Client: The target is vacuolar protein sorting-associated protein 28 homolog, from Protostomia.

Target sequence: MCKYKMDCPAALERIKEGRPITIKDDKMNISKSIADFVSLSITVMDKLRMDMHAVDQIYPDLKELYEIMSRLSILPSDFEGRDKVKCWIDKLDGMTASDVLSESESRQLVFDIESSYNAFDRVLHTSS

Starting antibody Fv, numbered sequentially along each chain: VH: QVQLQQSGPELVKPGVSVKISCKASGYTFTDYAIYWVKQRPGQGLEWIGWIATYRGKTKYNEKFKGKATLTADTSSSTASMQLSSLTSEDSAVYFCARLEGAIRNYWGQGTSVTVSS VL: DIVLTQSPASLAVSLGQRATISCRASESLSSLLQHLFNWYQQKPGQPPKLLIYRASTLESGIPARFSGSGSRTDFTLTINPVEADDVATYYCQQRTSDYLTFGSGTKLEIK

A model of the two together, with the target as the first chain:
Amino acid sequence: MCKYKMDCPAALERIKEGRPITIKDDKMNISKSIADFVSLSITVMDKLRMDMHAVDQIYPDLKELYEIMSRLSILPSDFEGRDKVKCWIDKLDGMTASDVLSESESRQLVFDIESSYNAFDRVLHTSS
Amino acid sequence: QVQLQQSGPELVKPGVSVKISCKASGYTFTDYAIYWVKQRPGQGLEWIGWIATYRGKTKYNEKFKGKATLTADTSSSTASMQLSSLTSEDSAVYFCARLEGAIRNYWGQGTSVTVSS
Amino acid sequence: DIVLTQSPASLAVSLGQRATISCRASESLSSLLQHLFNWYQQKPGQPPKLLIYRASTLESGIPARFSGSGSRTDFTLTINPVEADDVATYYCQQRTSDYLTFGSGTKLEIK
Repeated sequence: MCKYKMDCPAALERIKEGRPITIKDDKMNISKSIADFVSLSITVMDKLRMDMHAVDQIYPDLKELYEIMSRLSILPSDFEGRDKVKCWIDKLDGMTASDVLSESESRQLVFDIESSYNAFDRVLHTSS
Repeated sequence: QVQLQQSGPELVKPGVSVKISCKASGYTFTDYAIYWVKQRPGQGLEWIGWIATYRGKTKYNEKFKGKATLTADTSSSTASMQLSSLTSEDSAVYFCARLEGAIRNYWGQGTSVTVSS
Repeated sequence: DIVLTQSPASLAVSLGQRATISCRASESLSSLLQHLFNWYQQKPGQPPKLLIYRASTLESGIPARFSGSGSRTDFTLTINPVEADDVATYYCQQRTSDYLTFGSGTKLEIK
């Protein structure tokens, strides 16, 4: 289970990435990113349900999902949903394009995407 | 442009089988499931099942297990539904549809099946 | 499986007035599953036409007098003002990873 990054000087510098420049996101850009996150989360879940679980079918979507979360300044730098998606990206990086997720891995990825979305939604509702 | 073109109307006798086709164009057929929906005259919409065209995985509404059989032919980009042991209760319009997440939905034009003695 | 209970079964509304159609899910939908909740319009002899997706997002080309709201178990389609072209049957629909469910439909008529 991929829970923590190494805490070292370089990693500490990256943890401080939640700096003021991301405050420049306007309401329109934030709304678009939220819609993209929702749409892509659903797309990944659909692919997995359809047994479209080869690395080359899932990896691009996970990368895009991670990128969306990384540019949303309203998310804390240690947002658990981002960490979960990153763990999956790291796992798939070690596989080949034609490798496939097992049934249990597919179910776990669906659960992790849903959990990531629920955490995201909680940030939107409670912190605003 | 995404299109789902269904086969033409069927007039059949009770007790036989019928096969309805749904030919997809304008997208990569194996990227999406095809859903099948029944609508009897003056009645609501009723989900029959779906087929994930990539590897042929299916899921059926329990009510239609044994009645409907879903298949897909990736070489012709065609999904098909076979209805067996037809009765008058099977007289309906049958739709195929591509549904994707919360995004655009594409529906076939419908295929009328009339079961008459 | 989630059951969608739609009400009323039929509704007669004067032109220019508001129509409200309700759909209740048998279980509270998770935040993500609520985005798999849709509203359709169907006219005789036509396939269903998507009006609202993600519970409240208006589909492209659909007039702004259509709106969707609600969450968890209770969802509402509102048509305001009702126009003659709105005579149709309306369905709520929910999808999970394993199944697709429709409400029983609401027939809208003009008084």

Consultant: All the structures and effects here are computed predictions, judged at the interface, and none is measured.

Client: Does the light L36H mutant bind the target less well than the starting design?

Consultant: Yes, it is predicted to bind far less well. Light Leu36, in CDR-L1, rests against the target's Ile42, and with histidine the complex cannot be modelled reliably. A polar ring is probably a poor partner for that hydrophobic side chain.

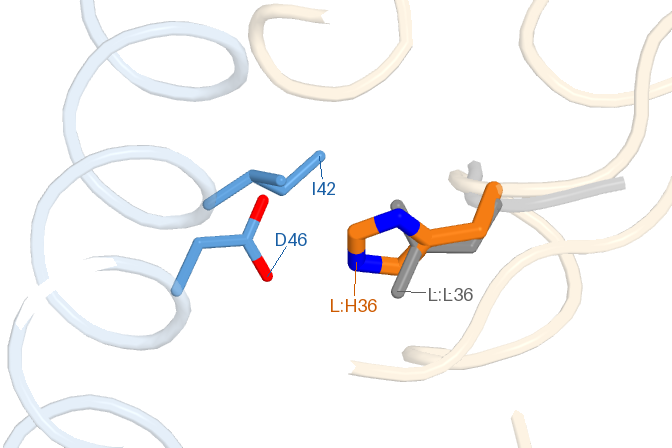
Light L36H beside the target's Ile42 and Asp46, with the old side chain gray, the new one orange and target residues blue. The close-ups each come from a single predicted structure, whose polar contacts are dashed; the description keeps to bonds found in a majority of the models.

Client: Do heavy K57Q and light L32Q together hurt or help?

Consultant: They hurt predicted binding severely, leaving no trustworthy arrangement of the complex. Heavy Lys57, in CDR-H2, forms a salt bridge with the target's Asp51, while light Leu32, in CDR-L1, nestles against its Ile42, Met45 and Tyr117. Glutamine removes the charge from one and makes the other polar, so either could be responsible.

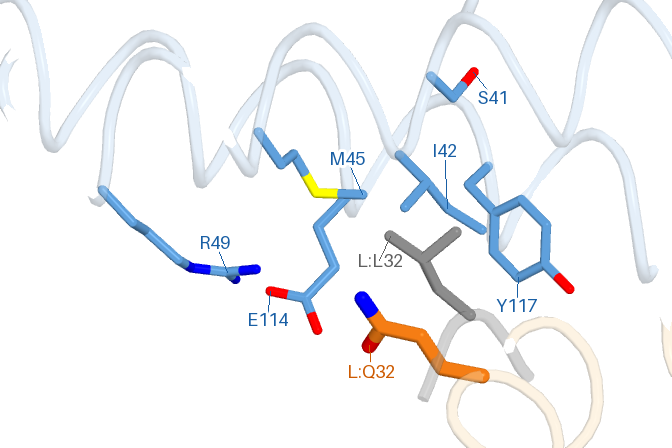
Light L32Q near the target's Ile42, Met45 and Tyr117.

Client: Which way does affinity move with heavy T53P and heavy A102G?

Consultant: Upward, in the prediction, so this mutant becomes the current lead. Position 53, in CDR-H2, has no lasting target contact before or after, and Ala102, in CDR-H3, only grazes the target's Ile42. Elsewhere, heavy Tyr54 gains contact with the target's Asp51, while light Ser30 and Ser31 lose contacts with its Glu114 and Tyr117. That hardly explains the gain, though proline and glycine may favor different loop shapes.

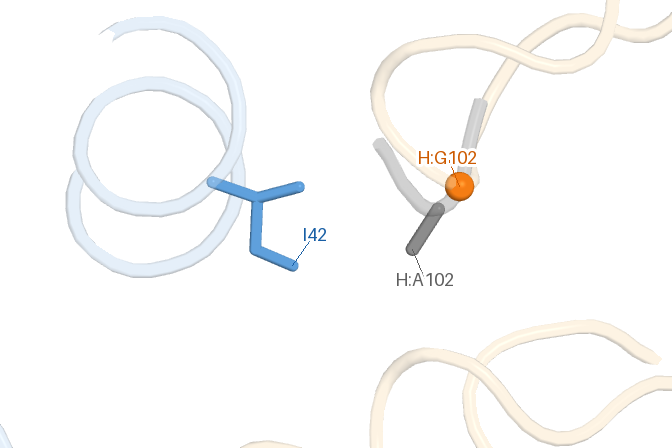
Heavy A102G beside the target's Ile42.

Client: What happens if we go with heavy E100Y?

Consultant: Predicted binding gets weaker. Heavy Glu100, in CDR-H3, lies against the target's Asp46, so removing the like charge might seem attractive. But tyrosine settles against the target's Thr43 instead, heavy Tyr54 loses the target's Asp51, and light His35 no longer packs against its Tyr117. The bulky ring may shift the fit.

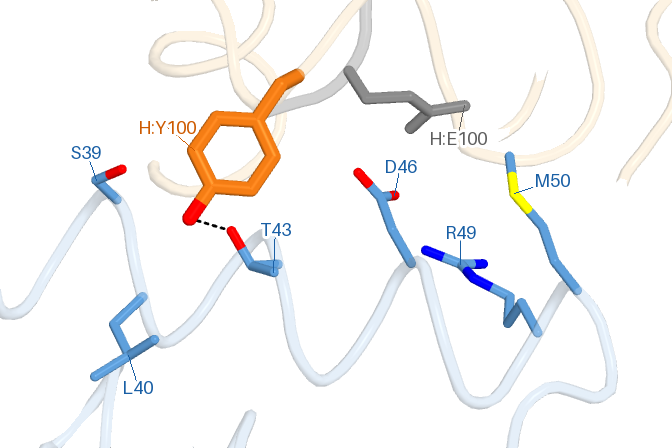
Heavy E100Y near the target's Thr43 and Asp46.

Client: My colleague thinks the mutant with heavy D31E and heavy Y32K binds more poorly than the current lead. Is that so?

Consultant: Yes, the prediction agrees. The original CDR-H1 residues only skim the target around Met50 and Met52, and their replacements make equally faint contact. Light Ser31 regains the target's Tyr117, while heavy Tyr54 loses its Asp51. These small shifts give no clear cause.

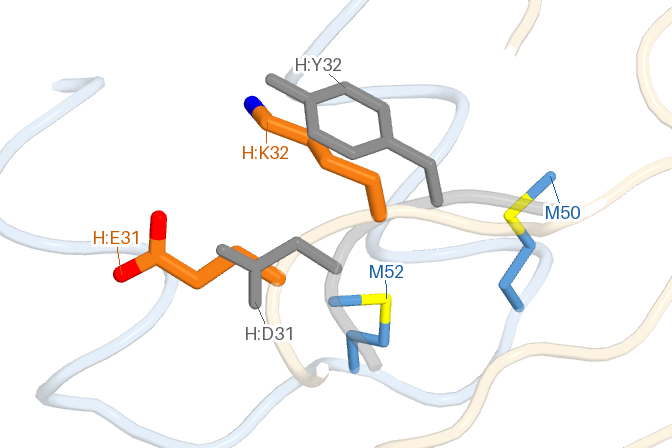
Heavy D31E and Y32K near the target's Met50 and Met52.

Client: What's the likely effect of light S97F?

Consultant: A predicted gain in binding, making this the current lead. Light Ser97, in CDR-L3, offers only a backbone hydrogen bond to the target's Arg49. Phenylalanine spreads across the target's Ile42, Met45, Asp46 and Arg49. Its ring probably covers hydrophobic helix surface that serine is too small to reach.

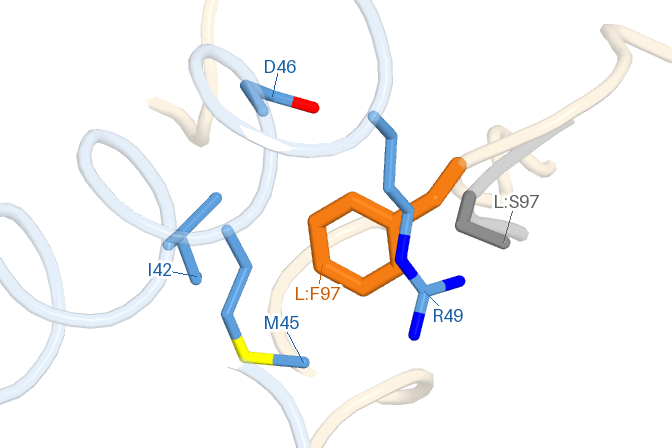
Light S97F against the target's Ile42, Met45, Asp46 and Arg49.

Client: Does heavy A52G bind less well than the current lead?

Consultant: No, it is predicted to bind about as well, and the lead stays unchanged. Heavy Ala52, in CDR-H2, leans on the target's Met50, which glycine scarcely reaches. Meanwhile, heavy Tyr35 gains a hydrogen bond to the target's Arg49, and heavy Arg55 gains one to the backbone of its Asp51. These may offset the lost methyl group.

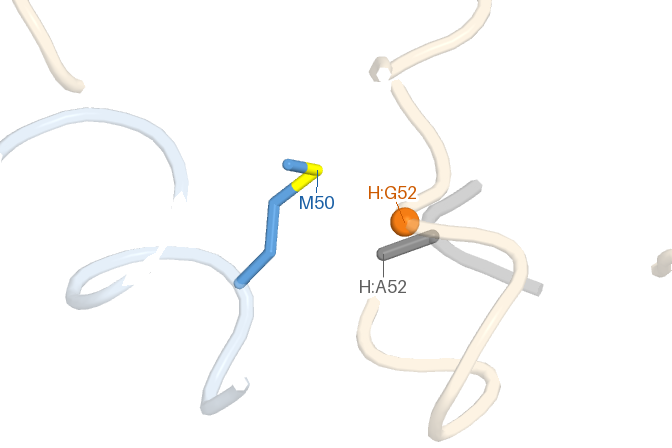
Heavy A52G beside the target's Met50.

Client: Does light F97M hurt or help?

Consultant: It hurts predicted binding. Methionine keeps contact with the target's Arg49 but gives up Ile42, Met45 and Asp46. Hydrophobicity alone seems insufficient here, since a slender, flexible chain covers less than the flat ring.

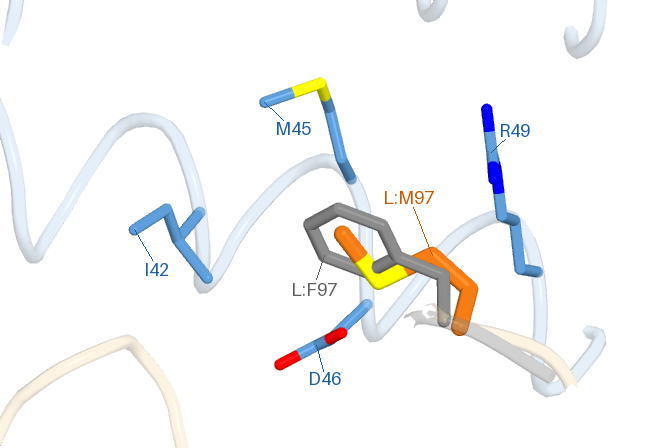
Light F97M near the target's Ile42, Met45, Asp46 and Arg49.

Client: In which direction does heavy W50N move affinity?

Consultant: Downward, as modelled. In the current lead, heavy Trp50 of CDR-H2 lies against the target's Met50, whereas asparagine makes no consistent contact. The small polar side chain presumably cannot bridge the gap that the large ring fills.

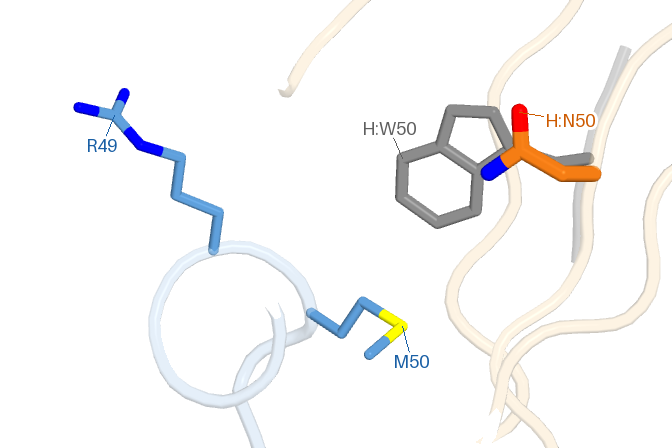
Heavy W50N near the target's Arg49 and Met50.

Client: What happens with light F97W?

Consultant: Predicted binding is roughly unchanged, so phenylalanine stays. Tryptophan covers the same target residues: Ile42, Met45, Asp46 and Arg49. The site appears to have room for a larger ring without rewarding it.

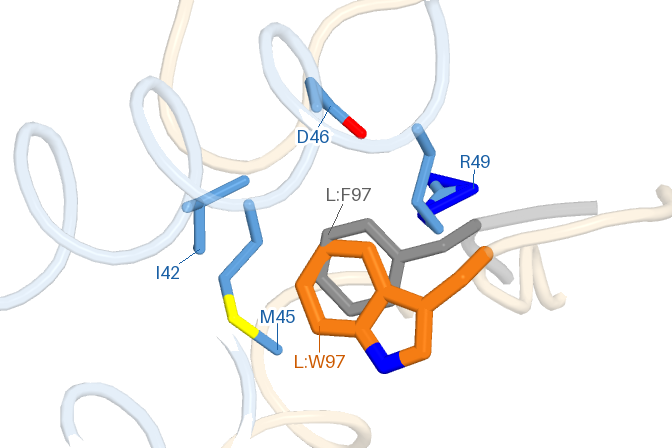
Light F97W against the target's Ile42, Met45, Asp46 and Arg49.

Client: Is my colleague right that light H35L with light F97G binds more poorly than the current lead?

Consultant: Yes, according to the prediction. Light His35, in CDR-L1, touches the target's Val38 and Tyr117 and hydrogen-bonds to the latter. Leucine keeps both contacts and adds Ile42, but cannot make that bond. Glycine at light 97 gives up the ring's packing and merely brushes the target's Arg49. Light Ser31 also loses its bond to the target's Tyr117, and light Leu32 loses its Ile42. The missing ring is a plausible cause, but the replacements are not separated.

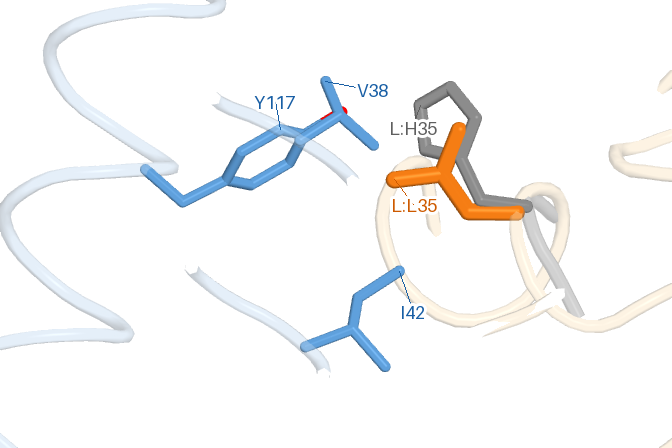
Light H35L beside the target's Val38, Ile42 and Tyr117.

Client: What should we expect from light L32A?

Consultant: Likely a loss in predicted binding. Alanine still touches the target's Tyr117 but falls short of its Ile42 and Met45, and light Ser31 loses its hydrogen bond to that tyrosine. A new contact between heavy Ala33 and the target's Met50 evidently does not compensate. Leucine's reach into the hydrophobic patch seems important.

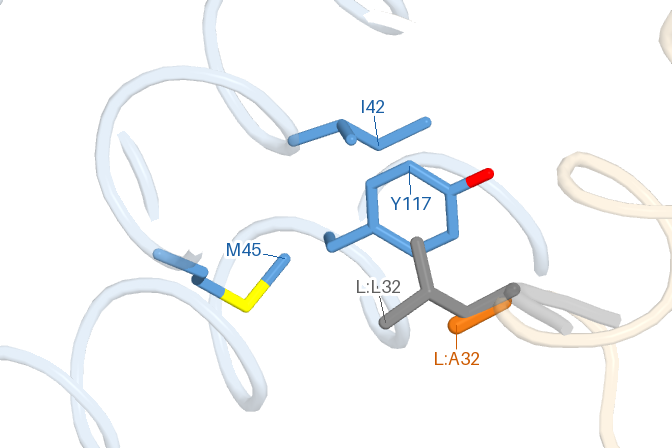
Light L32A near the target's Ile42, Met45 and Tyr117.

Client: Does light H35Q bind less well than the current lead?

Consultant: No, it is predicted to bind better, and it becomes the current lead. Glutamine keeps the contact with the target's Val38 but gives up histidine's packing and hydrogen bond with its Tyr117. The contacts do not explain the gain, though they suggest that bond is dispensable.

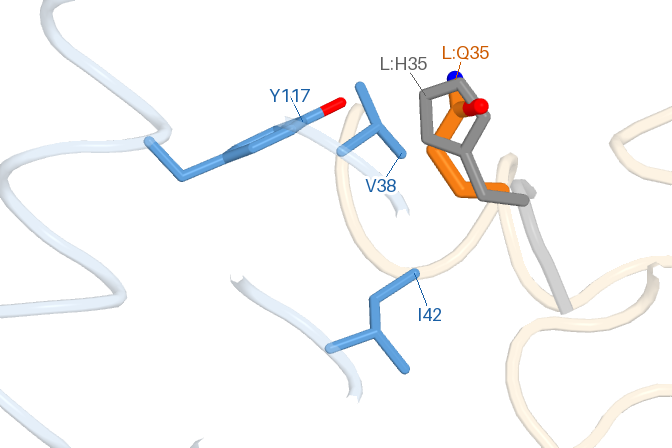
Light H35Q beside the target's Val38, Ile42 and Tyr117.

Client: Do light S31A and light F97Y hurt or help?

Consultant: Together they hurt predicted binding. Light Ser31, in CDR-L1, hydrogen-bonds to the target's Tyr117 and Asp121, while alanine can only rest against them. Tyrosine at light 97 keeps the target's Met45 and the backbone bond to its Arg49, and reaches Val110, but stops packing against Ile42, Asp46 and Arg49. Light Gln35 picks up the target's Tyr117, and heavy Tyr54 loses its Gln57. Either the lost hydrogen bonds or the repositioned ring could account for the drop.

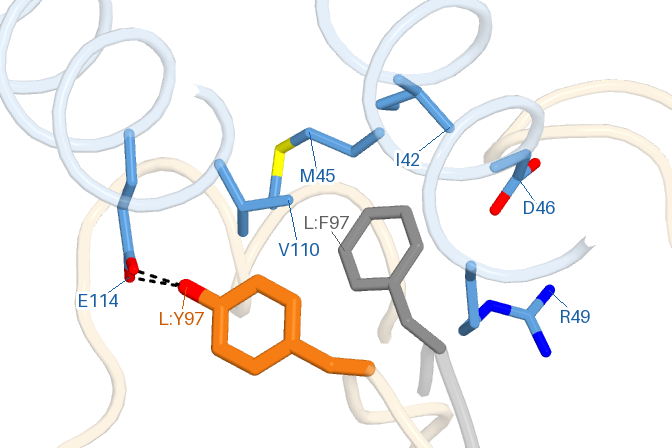
Light F97Y among the target's Ile42, Met45, Arg49 and Val110.

Client: Where does affinity go with heavy Y32N and heavy A52G?

Consultant: Predicted affinity stays about where it is, and neither replacement is kept. Heavy position 32 only grazes the target's Met50 with either side chain, and glycine again loosens alanine's contact with that methionine. Heavy Trp50 now meets it, while heavy Arg55 takes over from heavy Tyr54 against the target's Asp51. Neighbors appear able to compensate along this edge.

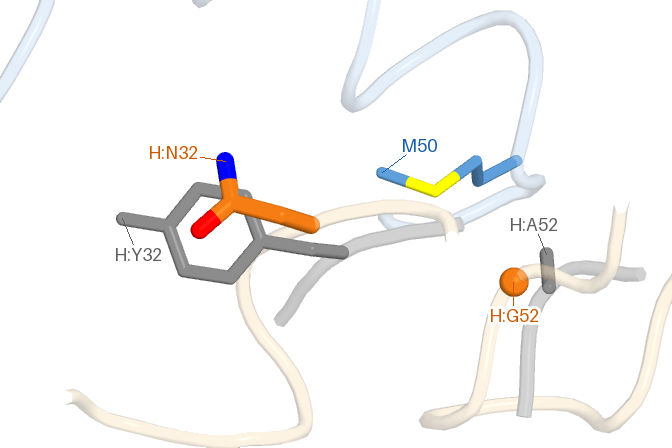
Heavy A52G and Y32N near the target's Met50.

Client: What if we go with heavy T30F and heavy Y35D?

Consultant: Binding is expected to weaken. In CDR-H1, Thr30 just reaches the target's Met52 and Tyr35 hydrogen-bonds to its Arg49, but neither replacement holds a contact. Aspartate could pair with arginine, yet is probably too short here. Light Phe97 also loses the target's Ile42 and Asp46, heavy Glu100 comes close to that like-charged aspartate, and the hydrogen bond to the target's Tyr117 passes from light Ser31 to light Gln35. Neither replacement can be blamed alone.

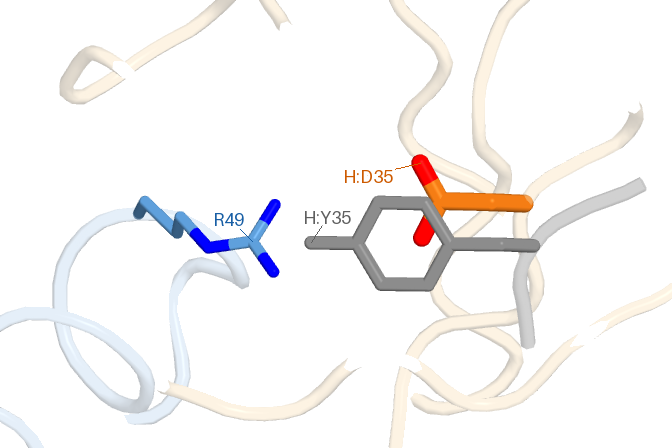
Heavy Y35D near the target's Arg49.

Client: My colleague suspects that heavy W50Y with light Q35W binds more poorly than the current lead. Is that true?

Consultant: Yes, poorer binding is predicted. Heavy Trp50 lies against the target's Arg49 in this lead, and tyrosine, like asparagine earlier, makes no lasting contact. Tryptophan at light 35 keeps the target's Val38 and adds its Ala35. Losing the heavy-chain tryptophan may be the cost, although the bulk at light 35 could contribute.

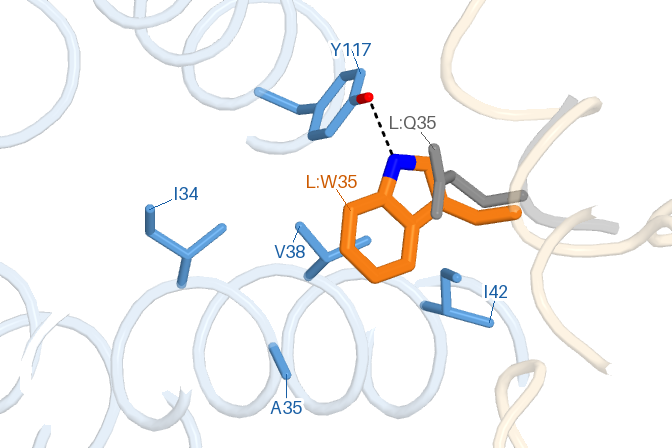
Light Q35W near the target's Ala35 and Val38.

Client: Which design is best overall?

Consultant: The one carrying heavy T53P, heavy A102G, light S97F and light H35Q. It is predicted to bind far better than the starting design, with a confidently modelled interface.

Its sequence is: VH: QVQLQQSGPELVKPGVSVKISCKASGYTFTDYAIYWVKQRPGQGLEWIGWIAPYRGKTKYNEKFKGKATLTADTSSSTASMQLSSLTSEDSAVYFCARLEGGIRNYWGQGTSVTVSS VL: DIVLTQSPASLAVSLGQRATISCRASESLSSLLQQLFNWYQQKPGQPPKLLIYRASTLESGIPARFSGSGSRTDFTLTINPVEADDVATYYCQQRTFDYLTFGSGTKLEIK

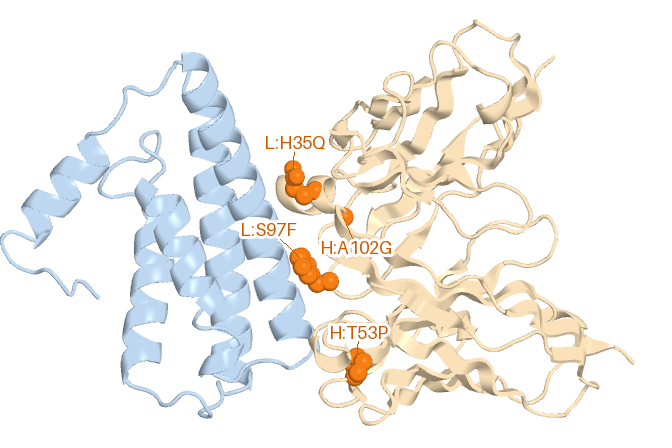
The whole final complex, with the target pale blue, the binder pale orange and the side chains that differ from the start as orange spheres.

Client: So what does this target want from a binder?

Consultant: The predictions favor hydrophobic cover over its helical patch at Ile42 and Met45, supplied by leucines at light 32 and 36 and phenylalanine or tryptophan at light 97. Beside the target's Val38, they prefer glutamine to histidine at light 35. Around its Arg49 and Met50, they favor tryptophan at heavy 50.

The best model also keeps polar partners: heavy Tyr35 for the target's Arg49, heavy Lys57 for its Asp51, heavy Tyr54 for its Gln57, light Arg95 for its Asp46, and light Ser31 for its Tyr117 and Asp121. None of these is tested alone, and heavy Pro53 and Gly102 are supported only as a pair.

The predictions argue against making the light-chain leucines polar or smaller, trading the ring at light 97 for a flexible chain, shrinking heavy Trp50, or putting tyrosine in place of heavy Glu100.